Client: The target is a partition protein from Pseudomonadota: MNIVGPTGFKELLAADSVQDTVIRGEIKGLVIALRVGEKDFVLGRSRGGVRYFYSIDGAASVLIQYGINQFDLDLRGWLPRTLTKNQKRQSLPGSTSEDI

The starting binder is a nanobody: AVQLQASGGGFVQPGGSLRLSCAASGFTLGIVAMGWFRQAPGKEREFVSYIRIPIDLIYYEDSVKGRFTISRDNSKNTVYLQMNSLRAEDTATYYCAAKLGGTGAHSEENYDYWGQGTQVTVSS

Structure prediction before any mutation:
Amino acid sequence: MNIVGPTGFKELLAADSVQDTVIRGEIKGLVIALRVGEKDFVLGRSRGGVRYFYSIDGAASVLIQYGINQFDLDLRGWLPRTLTKNQKRQSLPGSTSEDI
Amino acid sequence: AVQLQASGGGFVQPGGSLRLSCAASGFTLGIVAMGWFRQAPGKEREFVSYIRIPIDLIYYEDSVKGRFTISRDNSKNTVYLQMNSLRAEDTATYYCAAKLGGTGAHSEENYDYWGQGTQVTVSS
Repeated sequence: MNIVGPTGFKELLAADSVQDTVIRGEIKGLVIALRVGEKDFVLGRSRGGVRYFYSIDGAASVLIQYGINQFDLDLRGWLPRTLTKNQKRQSLPGSTSEDI
Repeated sequence: AVQLQASGGGFVQPGGSLRLSCAASGFTLGIVAMGWFRQAPGKEREFVSYIRIPIDLIYYEDSVKGRFTISRDNSKNTVYLQMNSLRAEDTATYYCAAKLGGTGAHSEENYDYWGQGTQVTVSS
């Protein structure tokens, strides 16, 4: 898996080197995947490492600001935070709780 | 309705300068790629430059890089092409175009709206 920072992404986009973009679900969150020729890249952070998003809106906003408003979603392996399981906050004594 | 109006063409001597304008109406220069293309007699229309707004991501075709500068003025809803050090090979009809989304800003088929051309003639 190749990682491209924001500067490298801009350079690839400017040169028309980006063929496809996908918002892809992974265990840590959503990533922005790019196809450049026959290679796949994942958008990284400026300080290094993969950039993860918690929402489709957040990931899509990055693509849309560059004018990329048509892209695929592959959400196999990702759960939205609204579907993440129960908070582990302790109930007060005397409450009935429904456990998982 | 979306309209683009290209203007600023004319006759210049080699080494001269011209500034082309592309005034947009029917939309605000928000999230958009604005491109310049040109077509010489008997040749295919070719890419010159574009700017992706609002991030100002700019690209130039190699033959114009260093001589042409694309810019924008949001208050006038207008994009400019400053053409310096003009050569006979720059003689063409210049078109501006708007692309409202997607990748592939070098290819004319990916642009949604087109302006009328403006003629640039560099005397040899």

Where do they meet?

Consultant: Mainly at two helical patches on the target, Lys10 to Ala15 and Ile64 to Tyr66, and the loops following them. The nanobody's CDR2 lies against the helices, CDR3 reaches the loops, and CDR1 touches target Ile64. Numbering is sequential along each chain and follows no antibody scheme. All structures and binding outcomes here are computer predictions, not measurements. Each variant is compared with the template, meaning the best design so far.

Client: What does I31E do in CDR1?

Consultant: Binder Ile31 rests against target Ile64, and the predicted effect of replacing it with glutamate is strongly negative. No reliable binding pose emerges, probably because a charge is poorly accommodated beside that hydrophobic side chain.

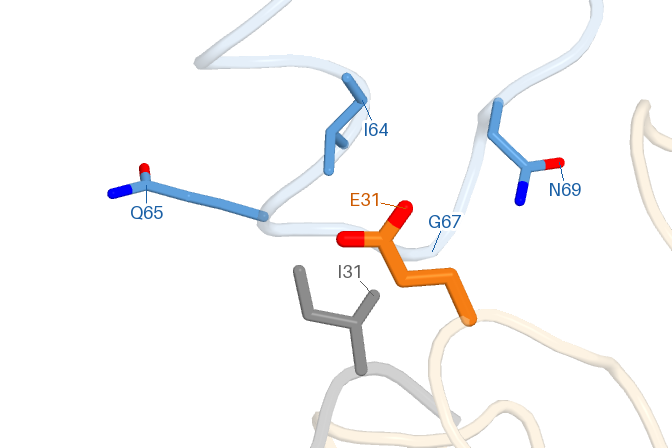
I31E near target Ile64, Gln65, Gly67 and Asn69, with the old side chain gray, the new one orange and target residues blue. Only one of the repeated predictions is pictured each time, with dashes for its possible hydrogen bonds; the text follows the consensus of the predictions, so the two can differ.

Client: And I31A, which shortens the side chain touching target Ile64?

Consultant: The prediction is essentially unchanged, so the template stays. Ala31 still touches target Ile64, and its backbone hydrogen-bonds to Asn69. CDR2 gains contacts with target Gln65 through Gly67, while binder Leu57 loses target Lys10 and binder Thr103 loses target Leu13. These shifts may offset one another.

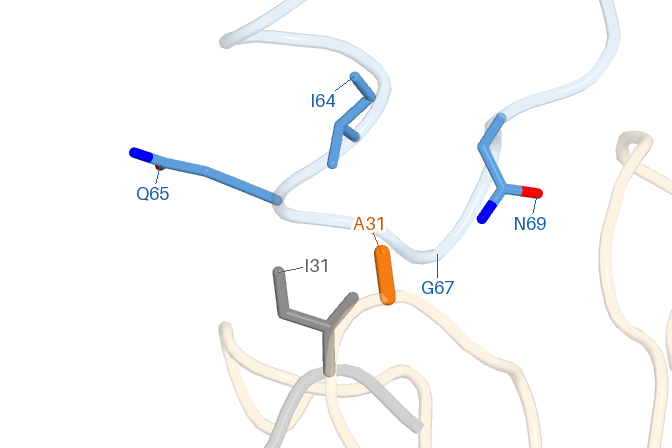
I31A beside target Ile64, Gln65, Gly67 and Asn69.

Client: What about T103L in CDR3?

Consultant: Binder Thr103 touches target Leu13 and Ile68 and hydrogen-bonds to the Val18 backbone. The variant comes out ahead in the prediction and becomes the template. Leu103 gives up that bond and the Leu13 contact but lies across target Val18, Gln19, Asp20 and Ile68, while the backbone of binder Gly102 gains a hydrogen bond to target Asn69. Broader nonpolar packing seems to outweigh the lost hydroxyl.

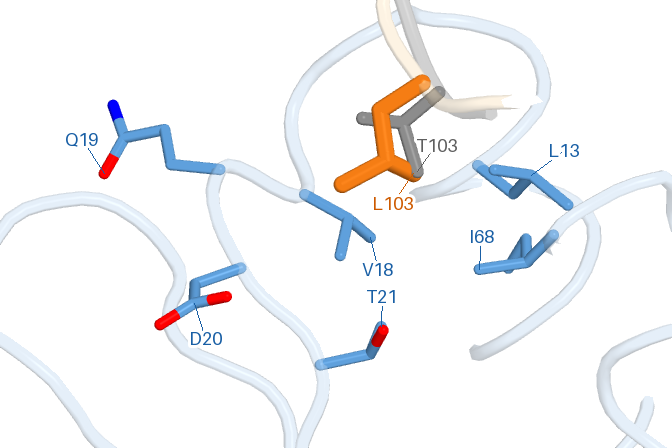
T103L among target Leu13, Val18, Gln19, Asp20 and Ile68.

Client: How does I31L compare, with a different branching pattern against target Ile64?

Consultant: It comes out about level and is not kept. Leu31 touches the same target residue. With alanine, leucine and isoleucine all comparable, this position appears to care little about the size or shape of a nonpolar side chain.

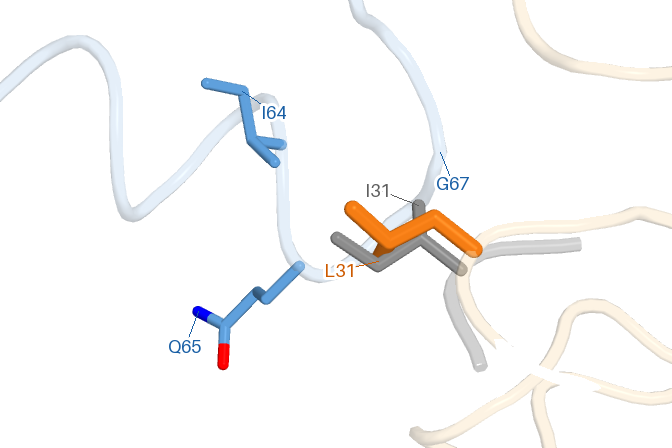
I31L beside target Ile64, Gln65 and Gly67.

Client: What happens with L57K in CDR2?

Consultant: Binder Leu57 sits against Lys10, Leu13 and Ala14 on a target helix. Lysine comes out far behind in the prediction, with no dependable pose. A likely reason is that it brings a charge onto a largely nonpolar patch, and repulsion from target Lys10 may add to the cost.

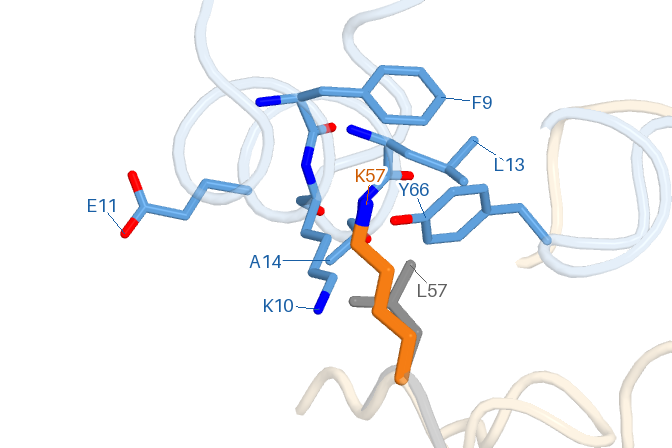
L57K overlaid on the template's pose, near target Lys10, Glu11, Leu13 and Ala14.

Client: And H106R in CDR3?

Consultant: Binder His106 hydrogen-bonds to the backbone of target Ala14, nestles against Ala15 and Asp16, and bonds to Asp16 through its own backbone. The mutation's predicted effect is negative. Arg106 keeps the Asp16 contacts but bonds to the Ala15 backbone in place of Ala14, and binder Arg52 loses touch with target Leu13. The long side chain may fit less neatly than the compact ring.

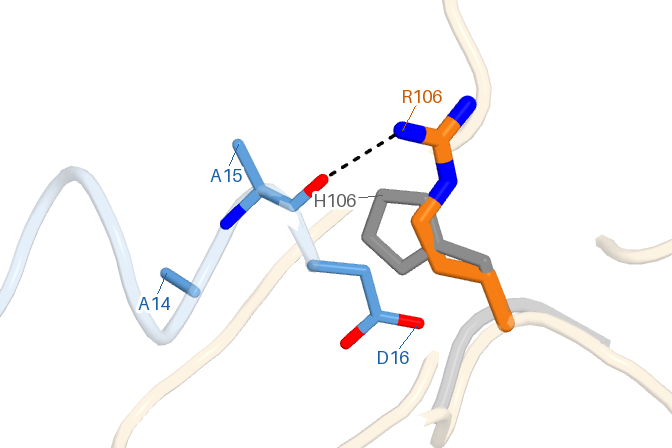
H106R beside target Ala14, Ala15 and Asp16.

Client: What does an aromatic ring do in CDR2, with I53F?

Consultant: Binder Ile53 only grazes target Gln65. Here the predicted effect is positive, and Phe53 joins the template. Its backbone hydrogen-bonds to that of target Gly67. Neighboring binder Arg52 now lies against target Tyr66 and Gly67, moving its hydrogen bond from the Tyr66 backbone to Gly67's, while binder Gly102 loses its bonds to target Gly67 and Asn69. The benefit may come from how the loop settles, since the ring itself makes no evident contact.

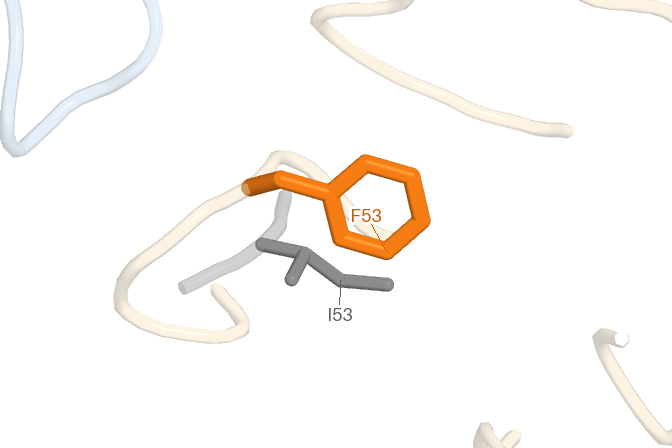
I53F, with no target residue close enough to be drawn.

Client: How about L57D, where leucine touches target Lys10, Leu13 and Ala14?

Consultant: That variant falls far behind in the prediction and cannot be placed with confidence. Aspartate could in principle pair with target Lys10, but losing leucine's packing and stripping water from a charged group probably cost much more.

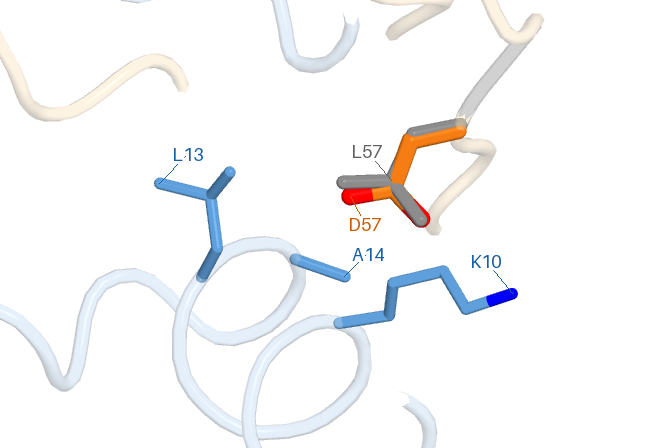
L57D overlaid on the template's pose, near target Lys10, Leu13 and Ala14.

Client: What about G102D in CDR3?

Consultant: In this template, binder Gly102 just brushes target Gly67, Asn69 and Gln70. The predicted effect is sharply negative, leaving no trustworthy pose. There may be no room for a charged side chain so near the target loop, or CDR3 may need a backbone shape that glycine adopts more easily.

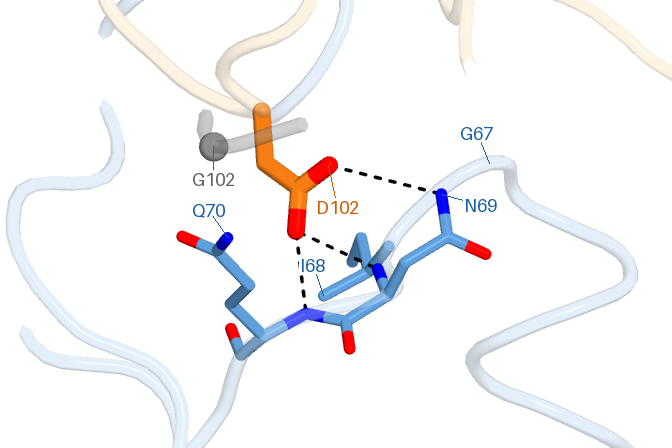
G102D beside target Gly67, Ile68, Asn69 and Gln70.

Client: And L100N, in the same loop?

Consultant: Binder Leu100 hydrogen-bonds to target Asn69 through its backbone. Asparagine comes out ahead in the prediction and is carried forward. That bond persists, the backbone of binder Gly102 gains one to target Gln70, and binder Leu57 loses contact with target Ala14. These contacts don't clearly explain the gain, though a polar side chain may suit a position with no target surface to pack against.

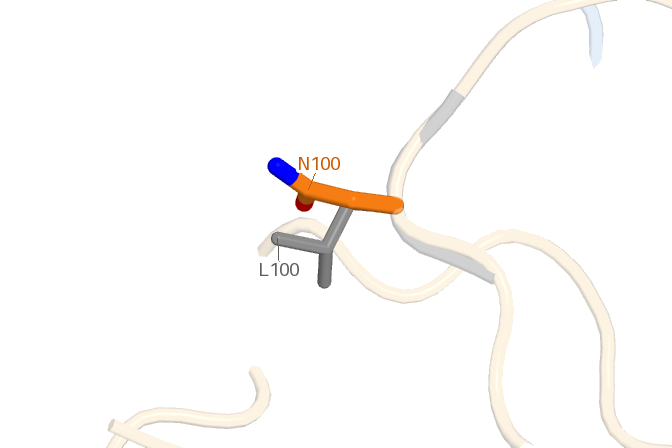
L100N, with no target residue near enough to be shown.

Client: What does R52Q do in CDR2?

Consultant: Binder Arg52 spans target Leu13, Tyr66 and Gly67 and hydrogen-bonds to the Gly67 backbone. With glutamine, the predicted effect is large and negative, and no convincing complex forms. The shorter, neutral side chain presumably cannot bridge the two helical patches as arginine does.

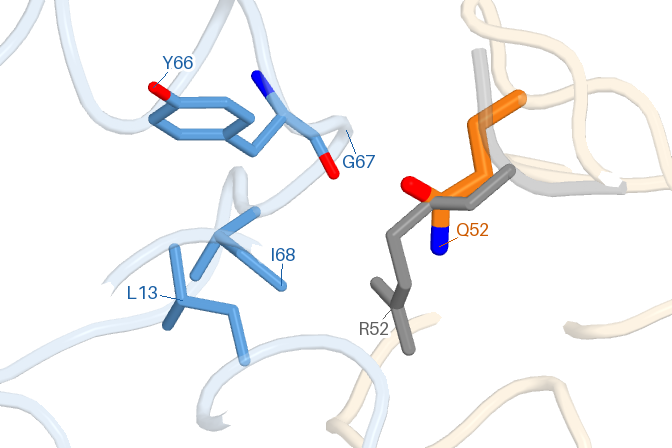
R52Q among target Leu13, Tyr66, Gly67 and Ile68.

Client: Binder Leu57 now touches target Lys10 and Leu13. How does L57E fare?

Consultant: It comes out far behind in the prediction, without a reliable pose. Glutamate reaches farther than aspartate, yet the result is similar. Together with lysine, this suggests that the patch tolerates neither sign of charge.

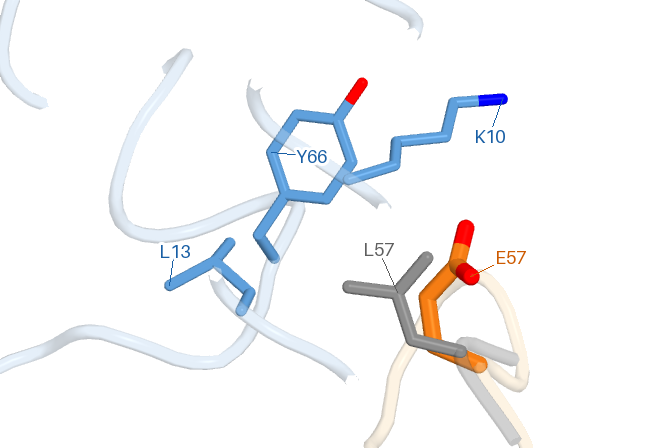
L57E near target Lys10, Leu13 and Tyr66.

Client: And H106K, replacing the histidine that meets target Ala14, Ala15 and Asp16?

Consultant: The prediction puts it behind the template. Lys106 holds on to target Asp16 but loses Ala14 and Ala15, and a backbone hydrogen bond to target Asn69 passes from binder Asn100 to Gly102. Both lysine and arginine lack histidine's bond to target Ala14, which points to that bond as a contributor.

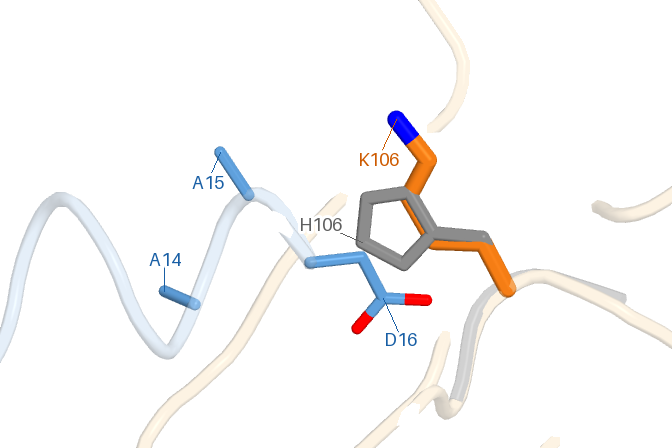
H106K beside target Ala14, Ala15 and Asp16.

Client: What about P54E in CDR2?

Consultant: Binder Pro54 leans on target Gln65. The mutation has a strongly negative predicted effect, and the binder's placement becomes uncertain. Proline restricts the backbone and may hold this loop in shape, although the loss of that rigidity cannot be separated from the added charge.

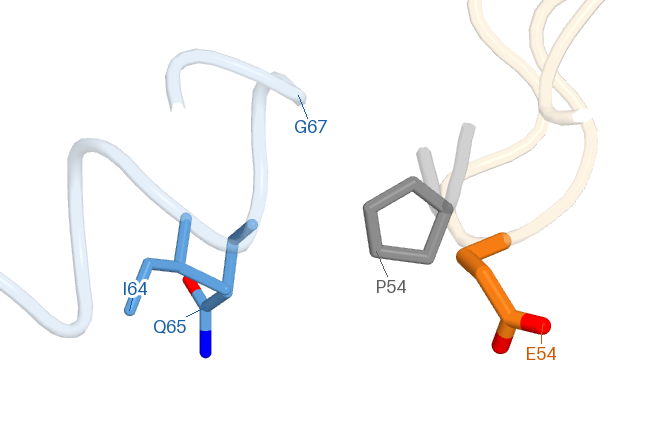
P54E near target Ile64, Gln65 and Gly67.

Client: How does H106D do at the histidine's contact with target Ala14 through Asp16?

Consultant: It lands far behind in the prediction, with no credible pose. Aspartate cannot ordinarily donate a side-chain hydrogen bond to a backbone carbonyl, and it would sit beside target Asp16. Repulsion between the two acids could explain why it fares worse than the basic replacements.

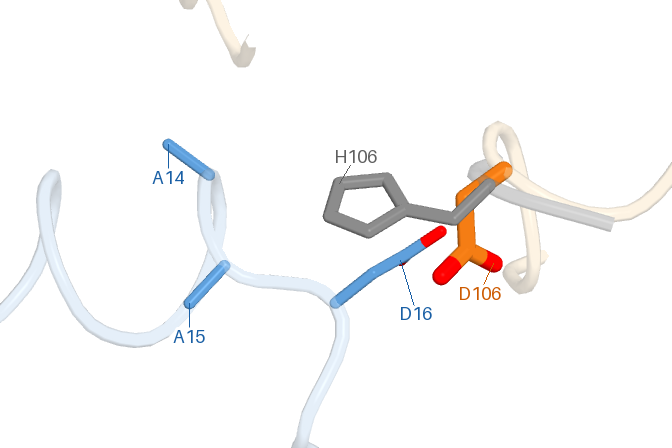
H106D beside target Ala14, Ala15 and Asp16.

Client: What if threonine returns in the current template, with L103T?

Consultant: Binder Leu103 covers target Val18, Gln19, Asp20 and Ile68. Reverting has a negative predicted effect, so leucine stays. Thr103 keeps target Ile68 and recovers the Leu13 contact and the bond to the Val18 backbone, but loses Gln19 and Asp20. Leucine's reach toward that strand apparently still matters alongside the other mutations.

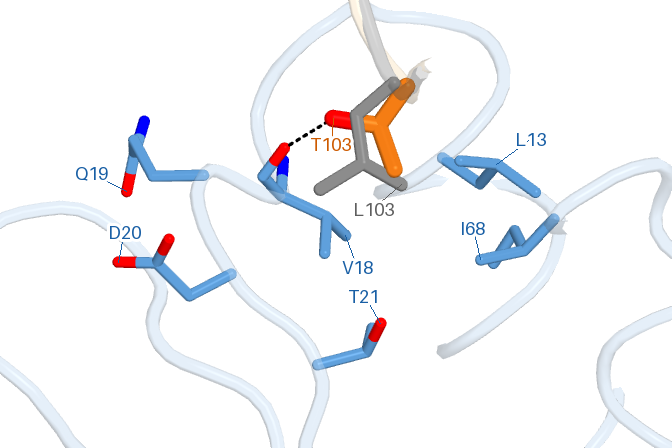
L103T among target Leu13, Val18, Gln19, Asp20 and Ile68.

Client: And L57I, at the leucine resting on target Lys10 and Leu13?

Consultant: Isoleucine comes out ahead in the prediction and enters the template. Ile57 keeps target Lys10, lets go of Leu13, and picks up Ala14 and Tyr66. It remains hydrophobic, and branching closer to the backbone seems to fit this surface better.

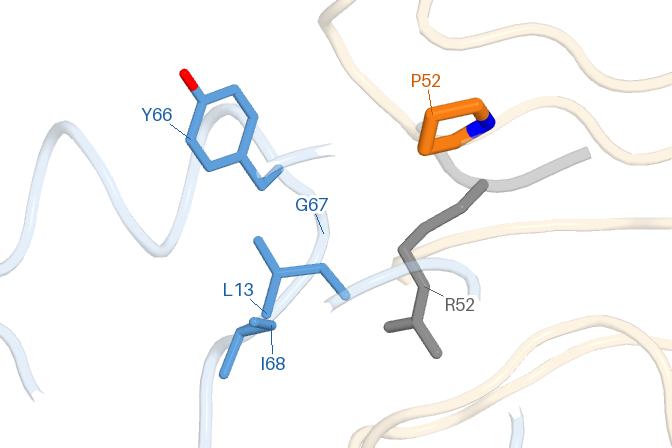
L57I near target Lys10, Leu13, Ala14 and Tyr66.

Client: What about R52P, made on the template as it stands before L57I?

Consultant: There, binder Arg52 contacts target Leu13, Tyr66 and Gly67, with a hydrogen bond to the Gly67 backbone. The predicted effect is heavily negative, and no well-defined pose remains. Proline lacks arginine's reach and hydrogen-bond donors, and it may also distort CDR2.

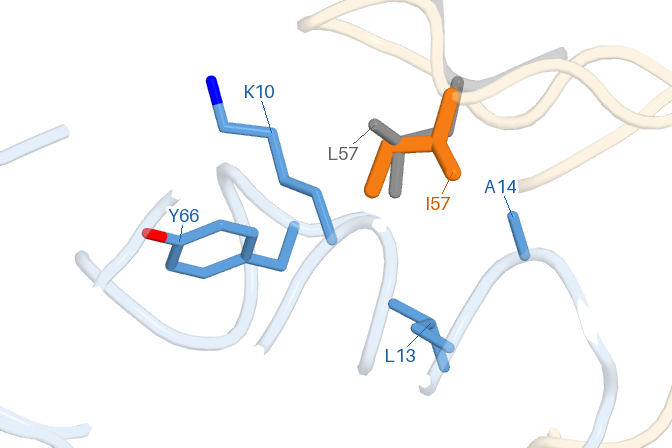
R52P among target Leu13, Tyr66, Gly67 and Ile68.

Client: Which design is best overall?

Consultant: The one carrying I53F+L57I+L100N+T103L, which comes out far ahead of the start in the prediction and has a confidently modelled interface: AVQLQASGGGFVQPGGSLRLSCAASGFTLGIVAMGWFRQAPGKEREFVSYIRFPIDIIYYEDSVKGRFTISRDNSKNTVYLQMNSLRAEDTATYYCAAKNGGLGAHSEENYDYWGQGTQVTVSS

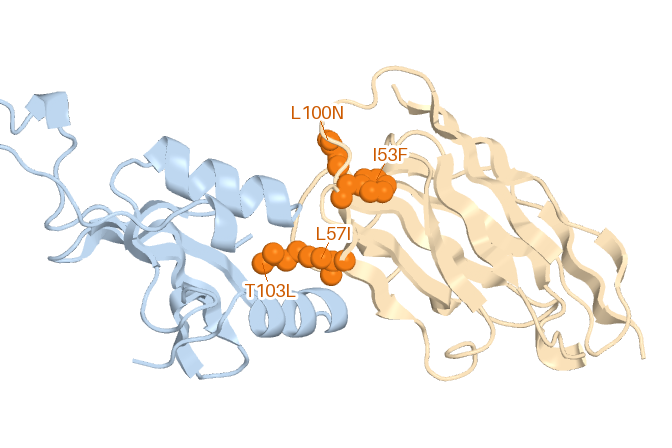
The whole final complex, with the target pale blue, the binder pale orange and side chains that differ from the start as orange spheres.

Client: So what does this target want from a binder?

Consultant: The predictions favor nonpolar packing combined with hydrogen bonds to the target's backbone. In CDR2, that means arginine at 52 bridging target Leu13 and Gly67, phenylalanine at 53, proline at 54, and a branched hydrophobe at 57, preferably isoleucine. Binder Tyr50, Ile55 and Tyr59 also line the helices, though no variant tests them.

In CDR3, they favor asparagine over leucine at 100, glycine at 102, leucine at 103 against target Val18 through Thr21 and Ile68, and histidine at 106 bonding to target Ala14. Binder position 31 accepts alanine, leucine or isoleucine. The changes to avoid are either charge at 57, acidic residues at 31, 54, 102 or 106, long basic side chains at 106, and glutamine or proline at 52.